# Reshaping a nanobody against a PARCEL domain

The target, a PARCEL domain protein from Mycoplasma leachii: MFSKTKLFNGDITKWNISNVTSMRQMFQGAKGFKRSLSSWKPIKVTHAKDFRKDAESNIPKENLPKFSEEILKTL

The starting nanobody (VHH): QVQLVESGGGSVQAGGSLRLSCAASGKTSNLKLVGWFRQAPGKEREGVAALLRFESSPYYADSVKGRFTVSLDNAKNTVYLQMNSLKPEDTALYYCAAAQGFGSSDDLYDSFAYWGQGTQVTVSA

Structure prediction before any mutation:
Amino acid sequence: MFSKTKLFNGDITKWNISNVTSMRQMFQGAKGFKRSLSSWKPIKVTHAKDFRKDAESNIPKENLPKFSEEILKTL
Amino acid sequence: QVQLVESGGGSVQAGGSLRLSCAASGKTSNLKLVGWFRQAPGKEREGVAALLRFESSPYYADSVKGRFTVSLDNAKNTVYLQMNSLKPEDTALYYCAAAQGFGSSDDLYDSFAYWGQGTQVTVSA
């Protein structure tokens, strides 16, 4: 059995998200996602409800983007 | 349900340019990620470019960086791929793809649930 696909091997944790204003539901249901997003500094994000809905154990608080405390309360 | 329809493919001489379009229809409001893939005869399908909707810094494969530009027109639900300085090795069937969010894997290919039928690009020497 062989995997032959040339993948996007870009590490999404290094993507530039500084202009993103909403992260609503961005990782909703991502139960297989294990990478830390703590390198993301979402300085323009004002809405992030359900960011990790149905994936909370996969994306614990220490792996979240560096949301403000106000945004963290809305997740 | 989302449908993706590519257009703009064709034949061009090396050094030329083409602009591909991908029109999205159906329930598009939940789409978070859009991208372009390509597959040449006898080769693996490969990622070309990807864009988070409302993000200004698209991701590009190294082989196309500096020559291709992806952009999005949210009002028309259309994503574009501007291809400049085309080379014979760019010859492939080009697919538009879309996702509602990141999937259960950190491989972006696995996130894309919606695919167009493809548009052919042929670059002659």
């Amino acid at each position: 059995m062989f995997s032959k696909t040339k993948l996007f091997n870009g590490d999404i944790t290094k993507w530039n998200i500084s202009n993103v204003t909403s992260m609503r539901q961005m990782f909703q249901g991502a139960k297989g996602f294990k990478r830390s997003l703590s390198s993301w500094k979402p300085i323009k994000v004002t809405h992030a409800k359900d960011f990790r809905k149905d994936a909370e154990s996969n994306i614990p608080k220490e792996n979240l983007p560096k949301f403000s405390e106000e945004i963290l309360k809305t997740l | 349900q989302v449908q993706l329809v590519e257009s703009g493919g064709g034949s061009v001489q090396a050094g030329g340019s083409l602009r591909l379009s991908c029109a999205a229809s159906g329930k598009t409001s939940n789409l978070k990620l859009v991208g372009w893939f390509r597959q040449a005869p006898g080769k693996e399908r490969e990622g070309v470019a990807a864009l988070l909707r409302f993000e200004s810094s698209p991701y590009y494969a190294d082989s196309v960086k500096g020559r291709f530009t992806v952009s999005l027109d949210n009002a028309k639900n259309t994503v574009y791929l501007q291809m400049n300085s085309l080379k014979p090795e760019d010859t492939a069937l080009y697919y538009c793809a879309a996702a509602q969010g990141f999937g259960s894997s950190d491989d972006l290919y696995d996130s894309f649930a919606y695919w167009g039928q493809g548009t052919q690009v042929t670059v002659s020497a």

The site consists mostly of loops between target residues 4 and 35, mixing hydrophobic side chains such as Phe8, Trp15 and Phe27 with polar and charged ones. All structures and effects on binding are a model's informed guesses, not measurements.

Numbering is sequential along each chain rather than by antibody convention. Each round makes swaps in the binder and is compared with the incumbent, the best design so far.

## 1. L52V and L108M

Leu52 in CDR2 rests on target Trp15, and Leu108 in CDR3 on target Phe8 and Trp15. What happens with valine and methionine there?

Result: The pair is predicted to be deleterious, with no reliable pose. Both remain hydrophobic, so shape may matter against these rings.

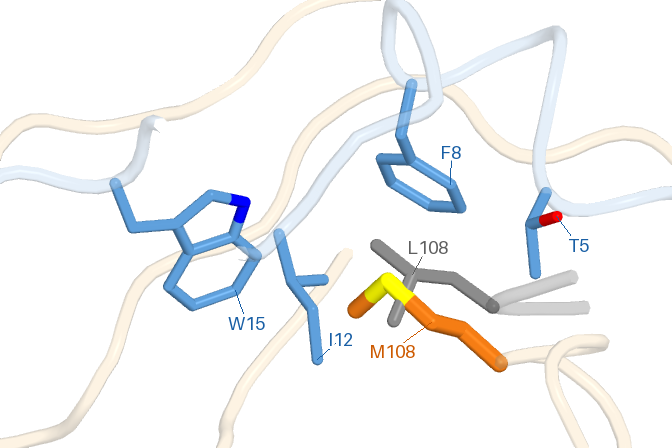
L108M near target Phe8, Ile12 and Trp15, with the old side chain gray, the new orange and target residues blue. The close-ups each come from a single predicted structure, whose polar contacts are dashed; the text counts only contacts that most of the models share.

## 2. F102K and S104T

In CDR3, Phe102 packs against target Ile12, Met26 and Phe27, with a backbone hydrogen bond to Met26. Ser104 bonds backbone to backbone with target Gly32. How do lysine and threonine fare?

Result: The variant is predicted to bind more weakly and cannot be placed confidently. A charge in a hydrophobic patch is a plausible cause, though threonine may contribute.

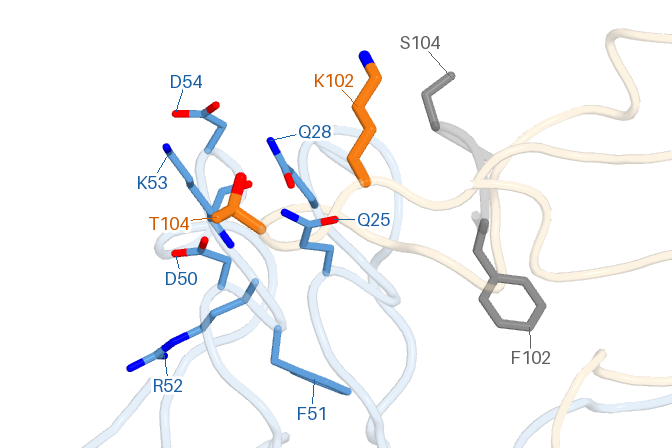
F102K and S104T laid onto the earlier pose, with target Gln25, Gln28 and Asp50 to Asp54.

## 3. S56A and Y59Q

In CDR2, Ser56 hydrogen-bonds to target Asn19. Tyr59 lies against target Phe8, Gly10 and Trp15, bonding to the Gly10 backbone. What follows from removing both hydroxyls?

Result: The swaps are predicted to be neutral. Ala56 has no stable contact, but Gln59 keeps Trp15 and bonds to target Asn9, perhaps compensating. The incumbent stays.

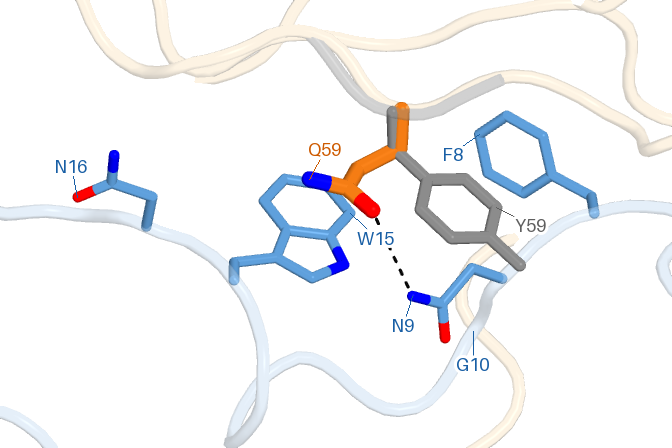
Y59Q beside target Phe8, Asn9, Gly10 and Trp15.

## 4. S104M and D106L

Ser104 has its backbone bond to target Gly32, while Asp106 only grazes target Arg35. What do two hydrophobic side chains do here?

Result: Binding is predicted to be weaker, and no dependable pose emerges. This polar stretch may suit them poorly.

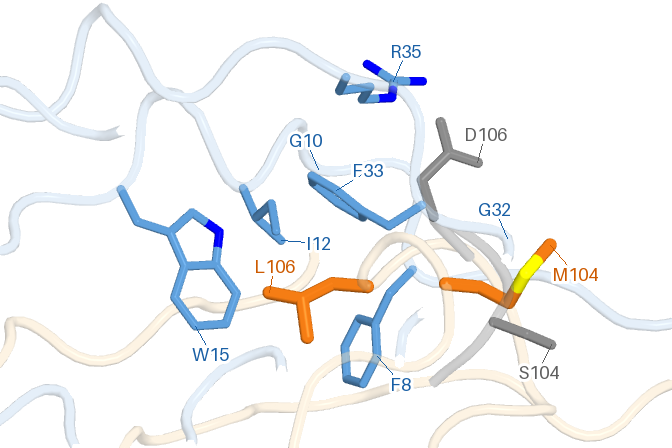
S104M and D106L laid onto the earlier pose, with target Phe8, Trp15, Gly32, Phe33 and Arg35.

## 5. S56L and F102D

Ser56 bonds to target Asn19, and Phe102 sits among target Ile12, Met26 and Phe27. How do leucine and aspartate compare?

Result: Together they are predicted to be deleterious, leaving the pose uncertain. Burying a charge at 102 is again a suspect, though not tested alone.

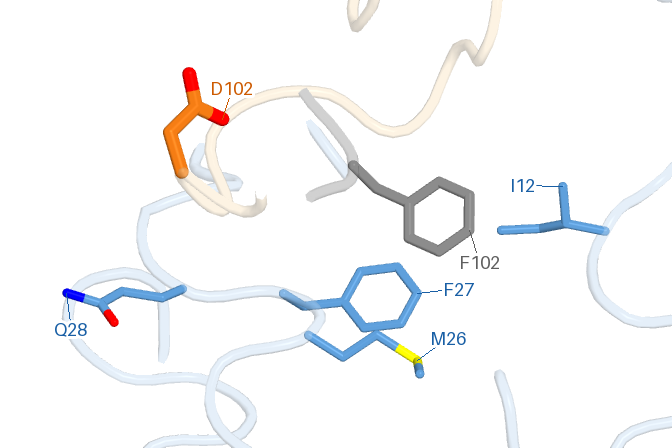
F102D laid onto the earlier pose, with target Ile12, Met26 and Phe27.

## 6. D106Y and Y109R

Asp106 brushes target Arg35, and Tyr109 in CDR3 leans on target Thr5. What comes of tyrosine and arginine in their places?

Result: This design is predicted to bind more weakly, without a trustworthy pose. Removing an acid and adding a base may be unfavorable near the target's lysines and Arg35.

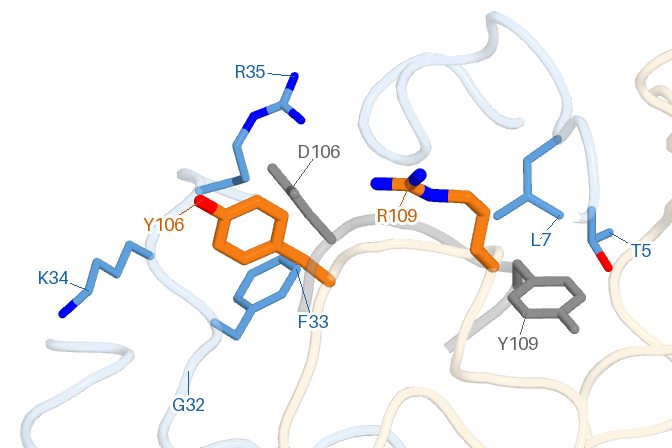
D106Y and Y109R with target Thr5, Leu7, Lys34 and Arg35.

## 7. D106Q

Asp106 still makes only glancing contact with target Arg35. What does an uncharged amide do?

Result: The swap is predicted to be neutral and is not kept. Gln106 packs against Arg35 and hydrogen-bonds to it, while binder Arg45 loses a backbone bond to target Lys6. Gain and loss may cancel.

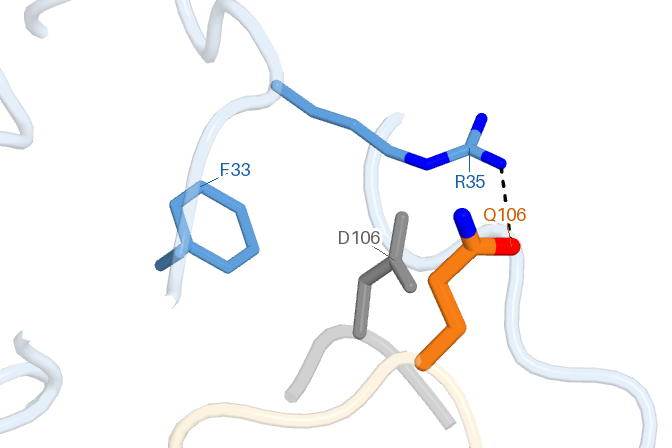
D106Q beside target Phe33 and Arg35.

## 8. F102L

Phe102 presses its ring against target Ile12, Met26 and Phe27. How does the smaller leucine compare?

Result: F102L is predicted to be beneficial and becomes the incumbent. Leu102 keeps all three partners and the backbone bond. Binder Gly103 gains a backbone bond to target Phe33, and binder Lys32 and Phe54 reach target Gln25 and Ser22, though Tyr59 leaves target Gly10. Less bulk may let CDR3 settle better.

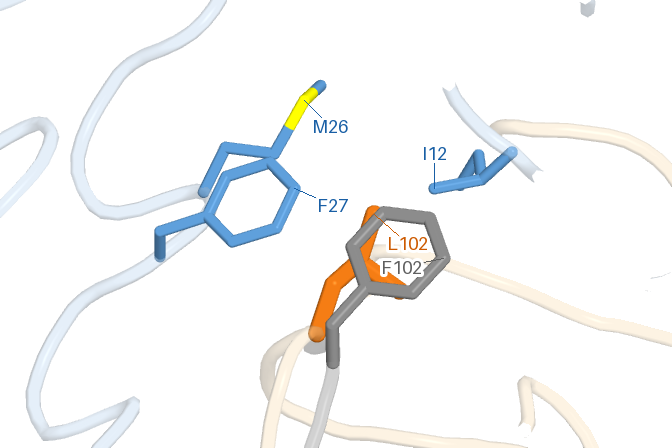
F102L among target Ile12, Met26 and Phe27.

## 9. Y109F

In the new incumbent, Tyr109 rests on target Leu7. Does its hydroxyl matter?

Result: Losing it is predicted to be deleterious. Phe109 holds no consistent contact, and binder Phe54 leaves target Ser22. Tyr109 shows no hydrogen bond to the target, so the contacts leave the hydroxyl's role unexplained.

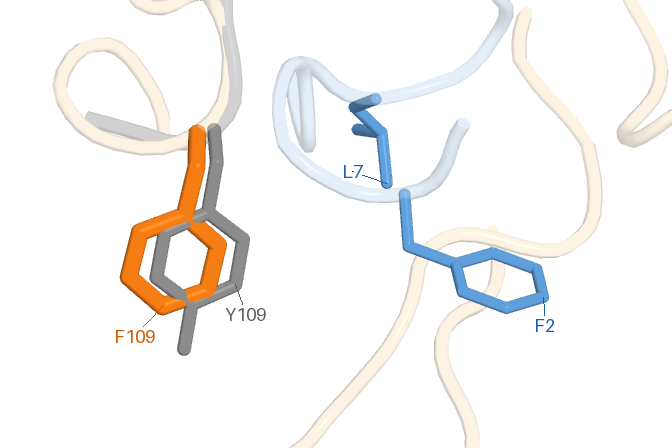
Y109F near target Phe2 and Leu7.

## 10. L102I and D106T

Leu102 occupies the target's Ile12, Met26 and Phe27 patch. Asp106 now bonds to the backbone of target Lys34 and Arg35 and forms a salt bridge with Arg35. What about isoleucine and threonine?

Result: The variant is predicted to bind far more weakly and has no credible pose. Branching near the backbone at 102, the missing carboxylate, or both could be responsible.

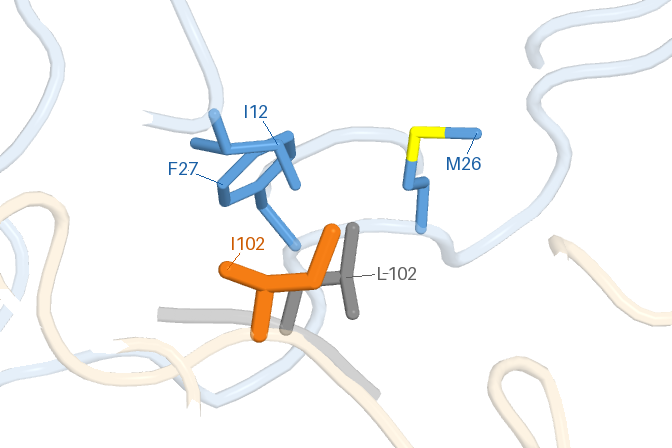
L102I with target Ile12, Met26 and Phe27.

## 11. S57N and D106E

Ser57 in CDR2 skims target Asn16, while Asp106 engages target Lys34 and Arg35. What happens when both side chains grow?

Result: The pair is predicted to be strongly deleterious, with the pose unresolved. Glutamate keeps the charge, so reach may matter, unless Asn57 is the cause.

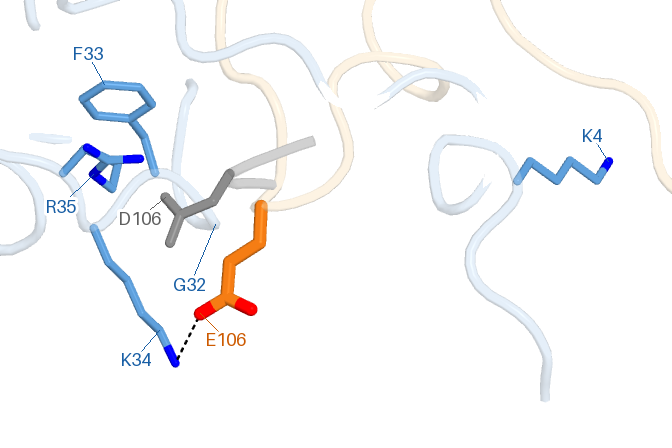
D106E near target Phe33, Lys34 and Arg35.

## 12. E55N and G101R

Glu55 in CDR2 lightly touches target Asn19 and Val20, as Gly101 in CDR3 does target Met26. What do asparagine and arginine bring?

Result: This design is predicted to bind more tightly and takes over as incumbent. Asn55 packs against Asn19 and Arg101 against target Gln28, although Leu102 loses target Ile12. Fuller contact with these polar residues may help, but neither swap can be credited alone.

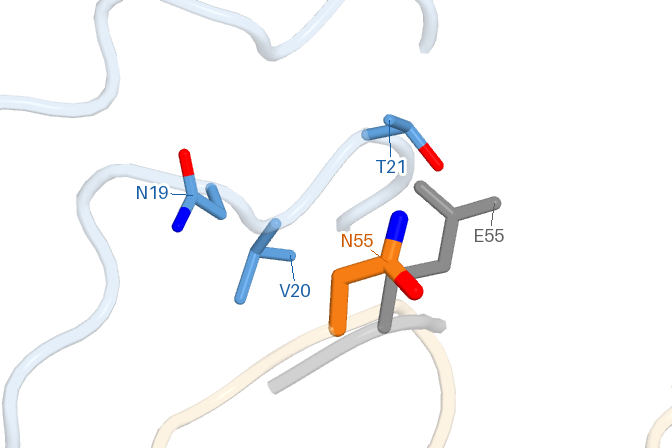
E55N beside target Asn19, Val20 and Thr21.

## 13. G103L

Gly103 bonds through its backbone to target Phe33. What does adding a side chain do?

Result: G103L is predicted to be deleterious. Leu103 merely skims the target loop from Gln28 to Phe33. Binder Ser105 gains contacts, but the backbone bonds of 103 and 104 vanish, as does Asp106's hold on target Lys34. Glycine probably permits a closer approach.

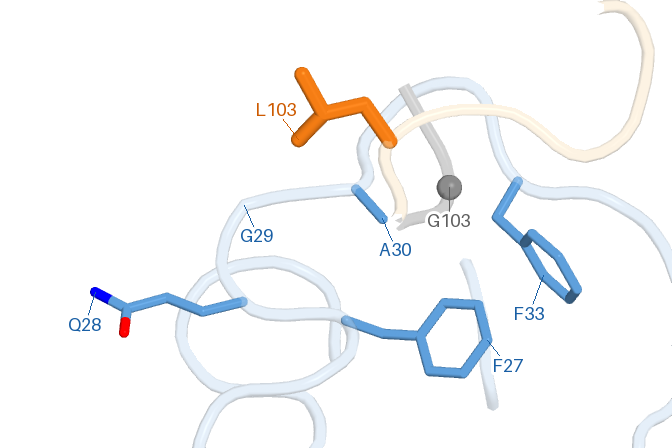
G103L with target Gln28, Gly29, Ala30 and Phe33.

## 14. R101T

Arg101 lies against target Gln28. How does the shorter, uncharged threonine fare?

Result: The change is predicted to be neutral, so arginine stays. Thr101 only brushes target Gln25, Met26 and Gln28, while binder Lys32 picks up Gln25. Arginine's charge seems dispensable.

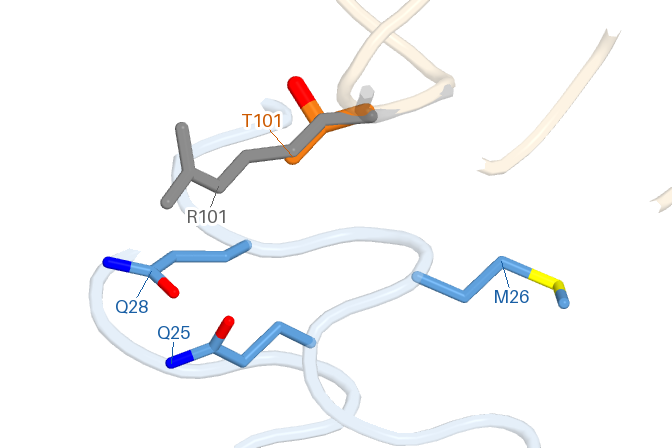
R101T near target Gln25, Met26 and Gln28.

## 15. G103Y and D106L

Gly103 bonds to the backbone of target Phe33, and Asp106 contacts target Lys34 and salt-bridges Arg35. What follows with tyrosine and leucine?

Result: Binding is predicted to be much weaker. Tyr103 packs on target Gly29 and Ala30, but the backbone bonds of 103 and 104 disappear and Leu106 finds no lasting partner. New packing apparently cannot replace those polar links.

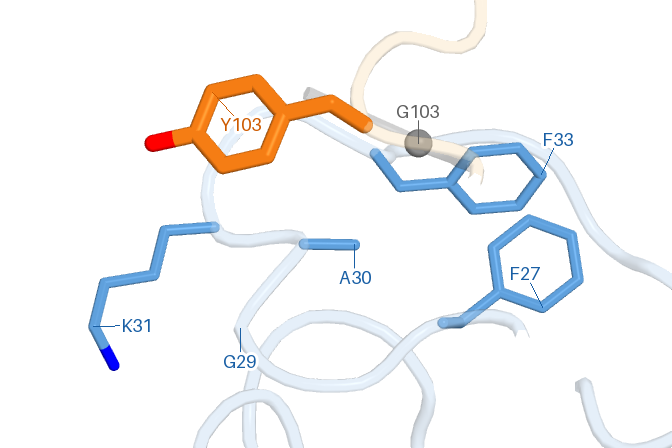
G103Y with target Gly29, Ala30 and Phe33.

## 16. F54H and S56G

In CDR2, Phe54 packs on target Ser22 and bonds backbone to backbone with target Thr21. Ser56 now just grazes target Asn16 and Val20. How do histidine and glycine compare?

Result: The pair is predicted to be beneficial and is carried forward. His54 keeps both contacts, and Gly56 brushes Val20. Binder Asn55 and Tyr59 gain bonds to the backbone of target Asn19 and Asn16, respectively, while binder Ser57 loses its bond to Asn16. A more polar ring or a more flexible loop could explain the gain.

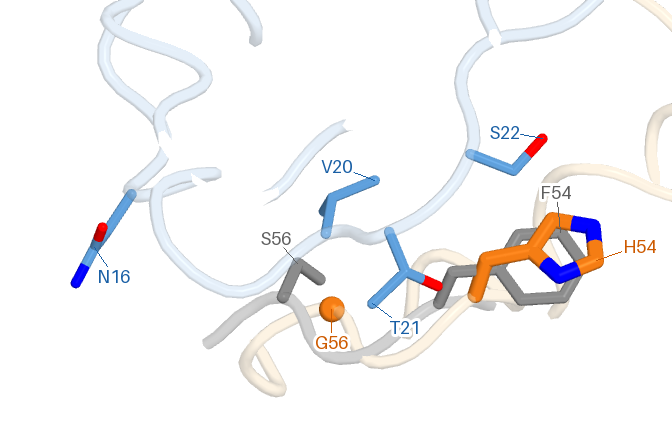
F54H and S56G with target Asn16, Val20, Thr21 and Ser22.

## 17. L102V and D107E

Leu102 packs against target Met26 and Phe27, and Asp107 in CDR3 barely reaches target Lys4 and Thr5. What if one shortens and the other lengthens?

Result: The variant is predicted to bind more weakly. Val102 keeps its partners and adds target Ile12, and Glu107 meets target Leu7, yet the new bonds of Asn55 and Tyr59 disappear. A local gain may come at a cost in CDR2.

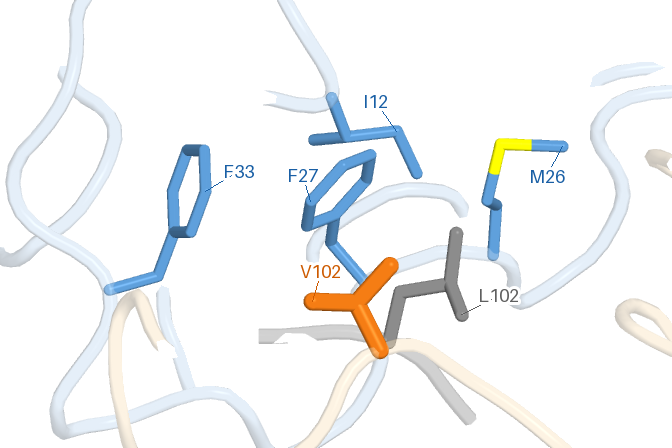
L102V among target Ile12, Met26, Phe27 and Phe33.

## 18. K32S

Lys32 in CDR1 rests on target Gln25. What does a small serine do there?

Result: K32S is predicted to be neutral, and the incumbent stands. Ser32 only skims target Met26, while binder Gly103 gains a backbone bond to target Gly32. The lysine contact appears inessential.

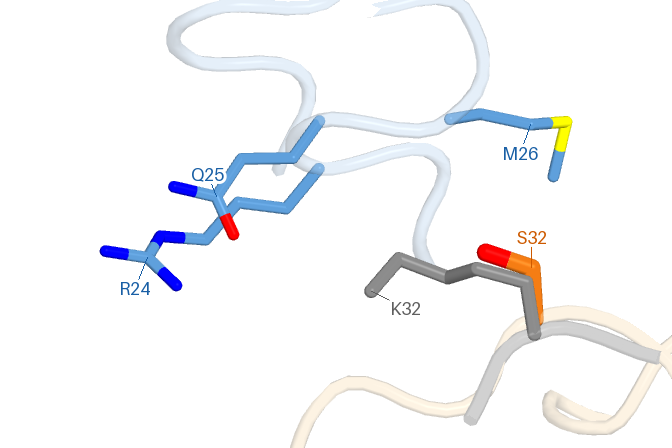
K32S near target Arg24, Gln25 and Met26.

## What this target wants

The best design comes from round 16 and carries F54H, E55N, S56G, G101R and F102L. It is predicted to bind far more tightly than the start, with moderate confidence in the interface.

Its sequence: QVQLVESGGGSVQAGGSLRLSCAASGKTSNLKLVGWFRQAPGKEREGVAALLRHNGSPYYADSVKGRFTVSLDNAKNTVYLQMNSLKPEDTALYYCAAAQRLGSSDDLYDSFAYWGQGTQVTVSA

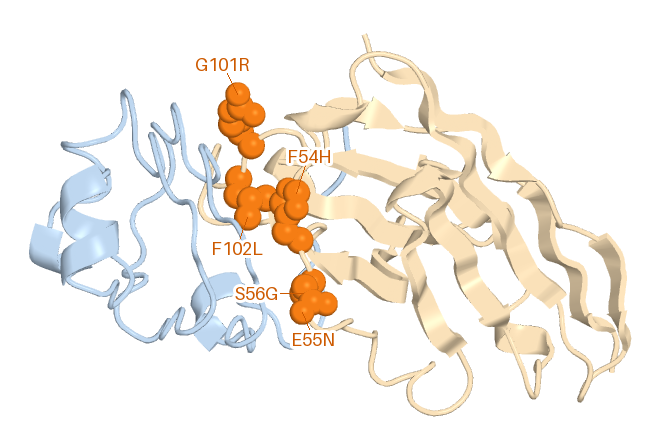
The final complex, with the target pale blue, the binder pale orange and changed side chains as orange spheres.

The predictions favor hydrophobic cover for target Leu7, Phe8 and Trp15, shared among binder Leu33, Phe37, Ala50, Leu52, Tyr59 and Leu108. In CDR3, they favor leucine at 102 against target Met26 and Phe27, then glycine at 103 and serine at 104 for backbone bonds to target Phe33 and Gly32. Asp106 suits target Lys34 and Arg35, and tyrosine is preferred to phenylalanine at 109. In CDR2, His54, Asn55 and Gly56 suit the target's Asn19 to Ser22 stretch as a group. Binder positions 32 and 101 appear more forgiving.

The predictions argue against bulk at 103. Charges or beta-branched residues at 102 and hydrophobic ones at 106 also look best avoided, though each was tried only alongside another swap.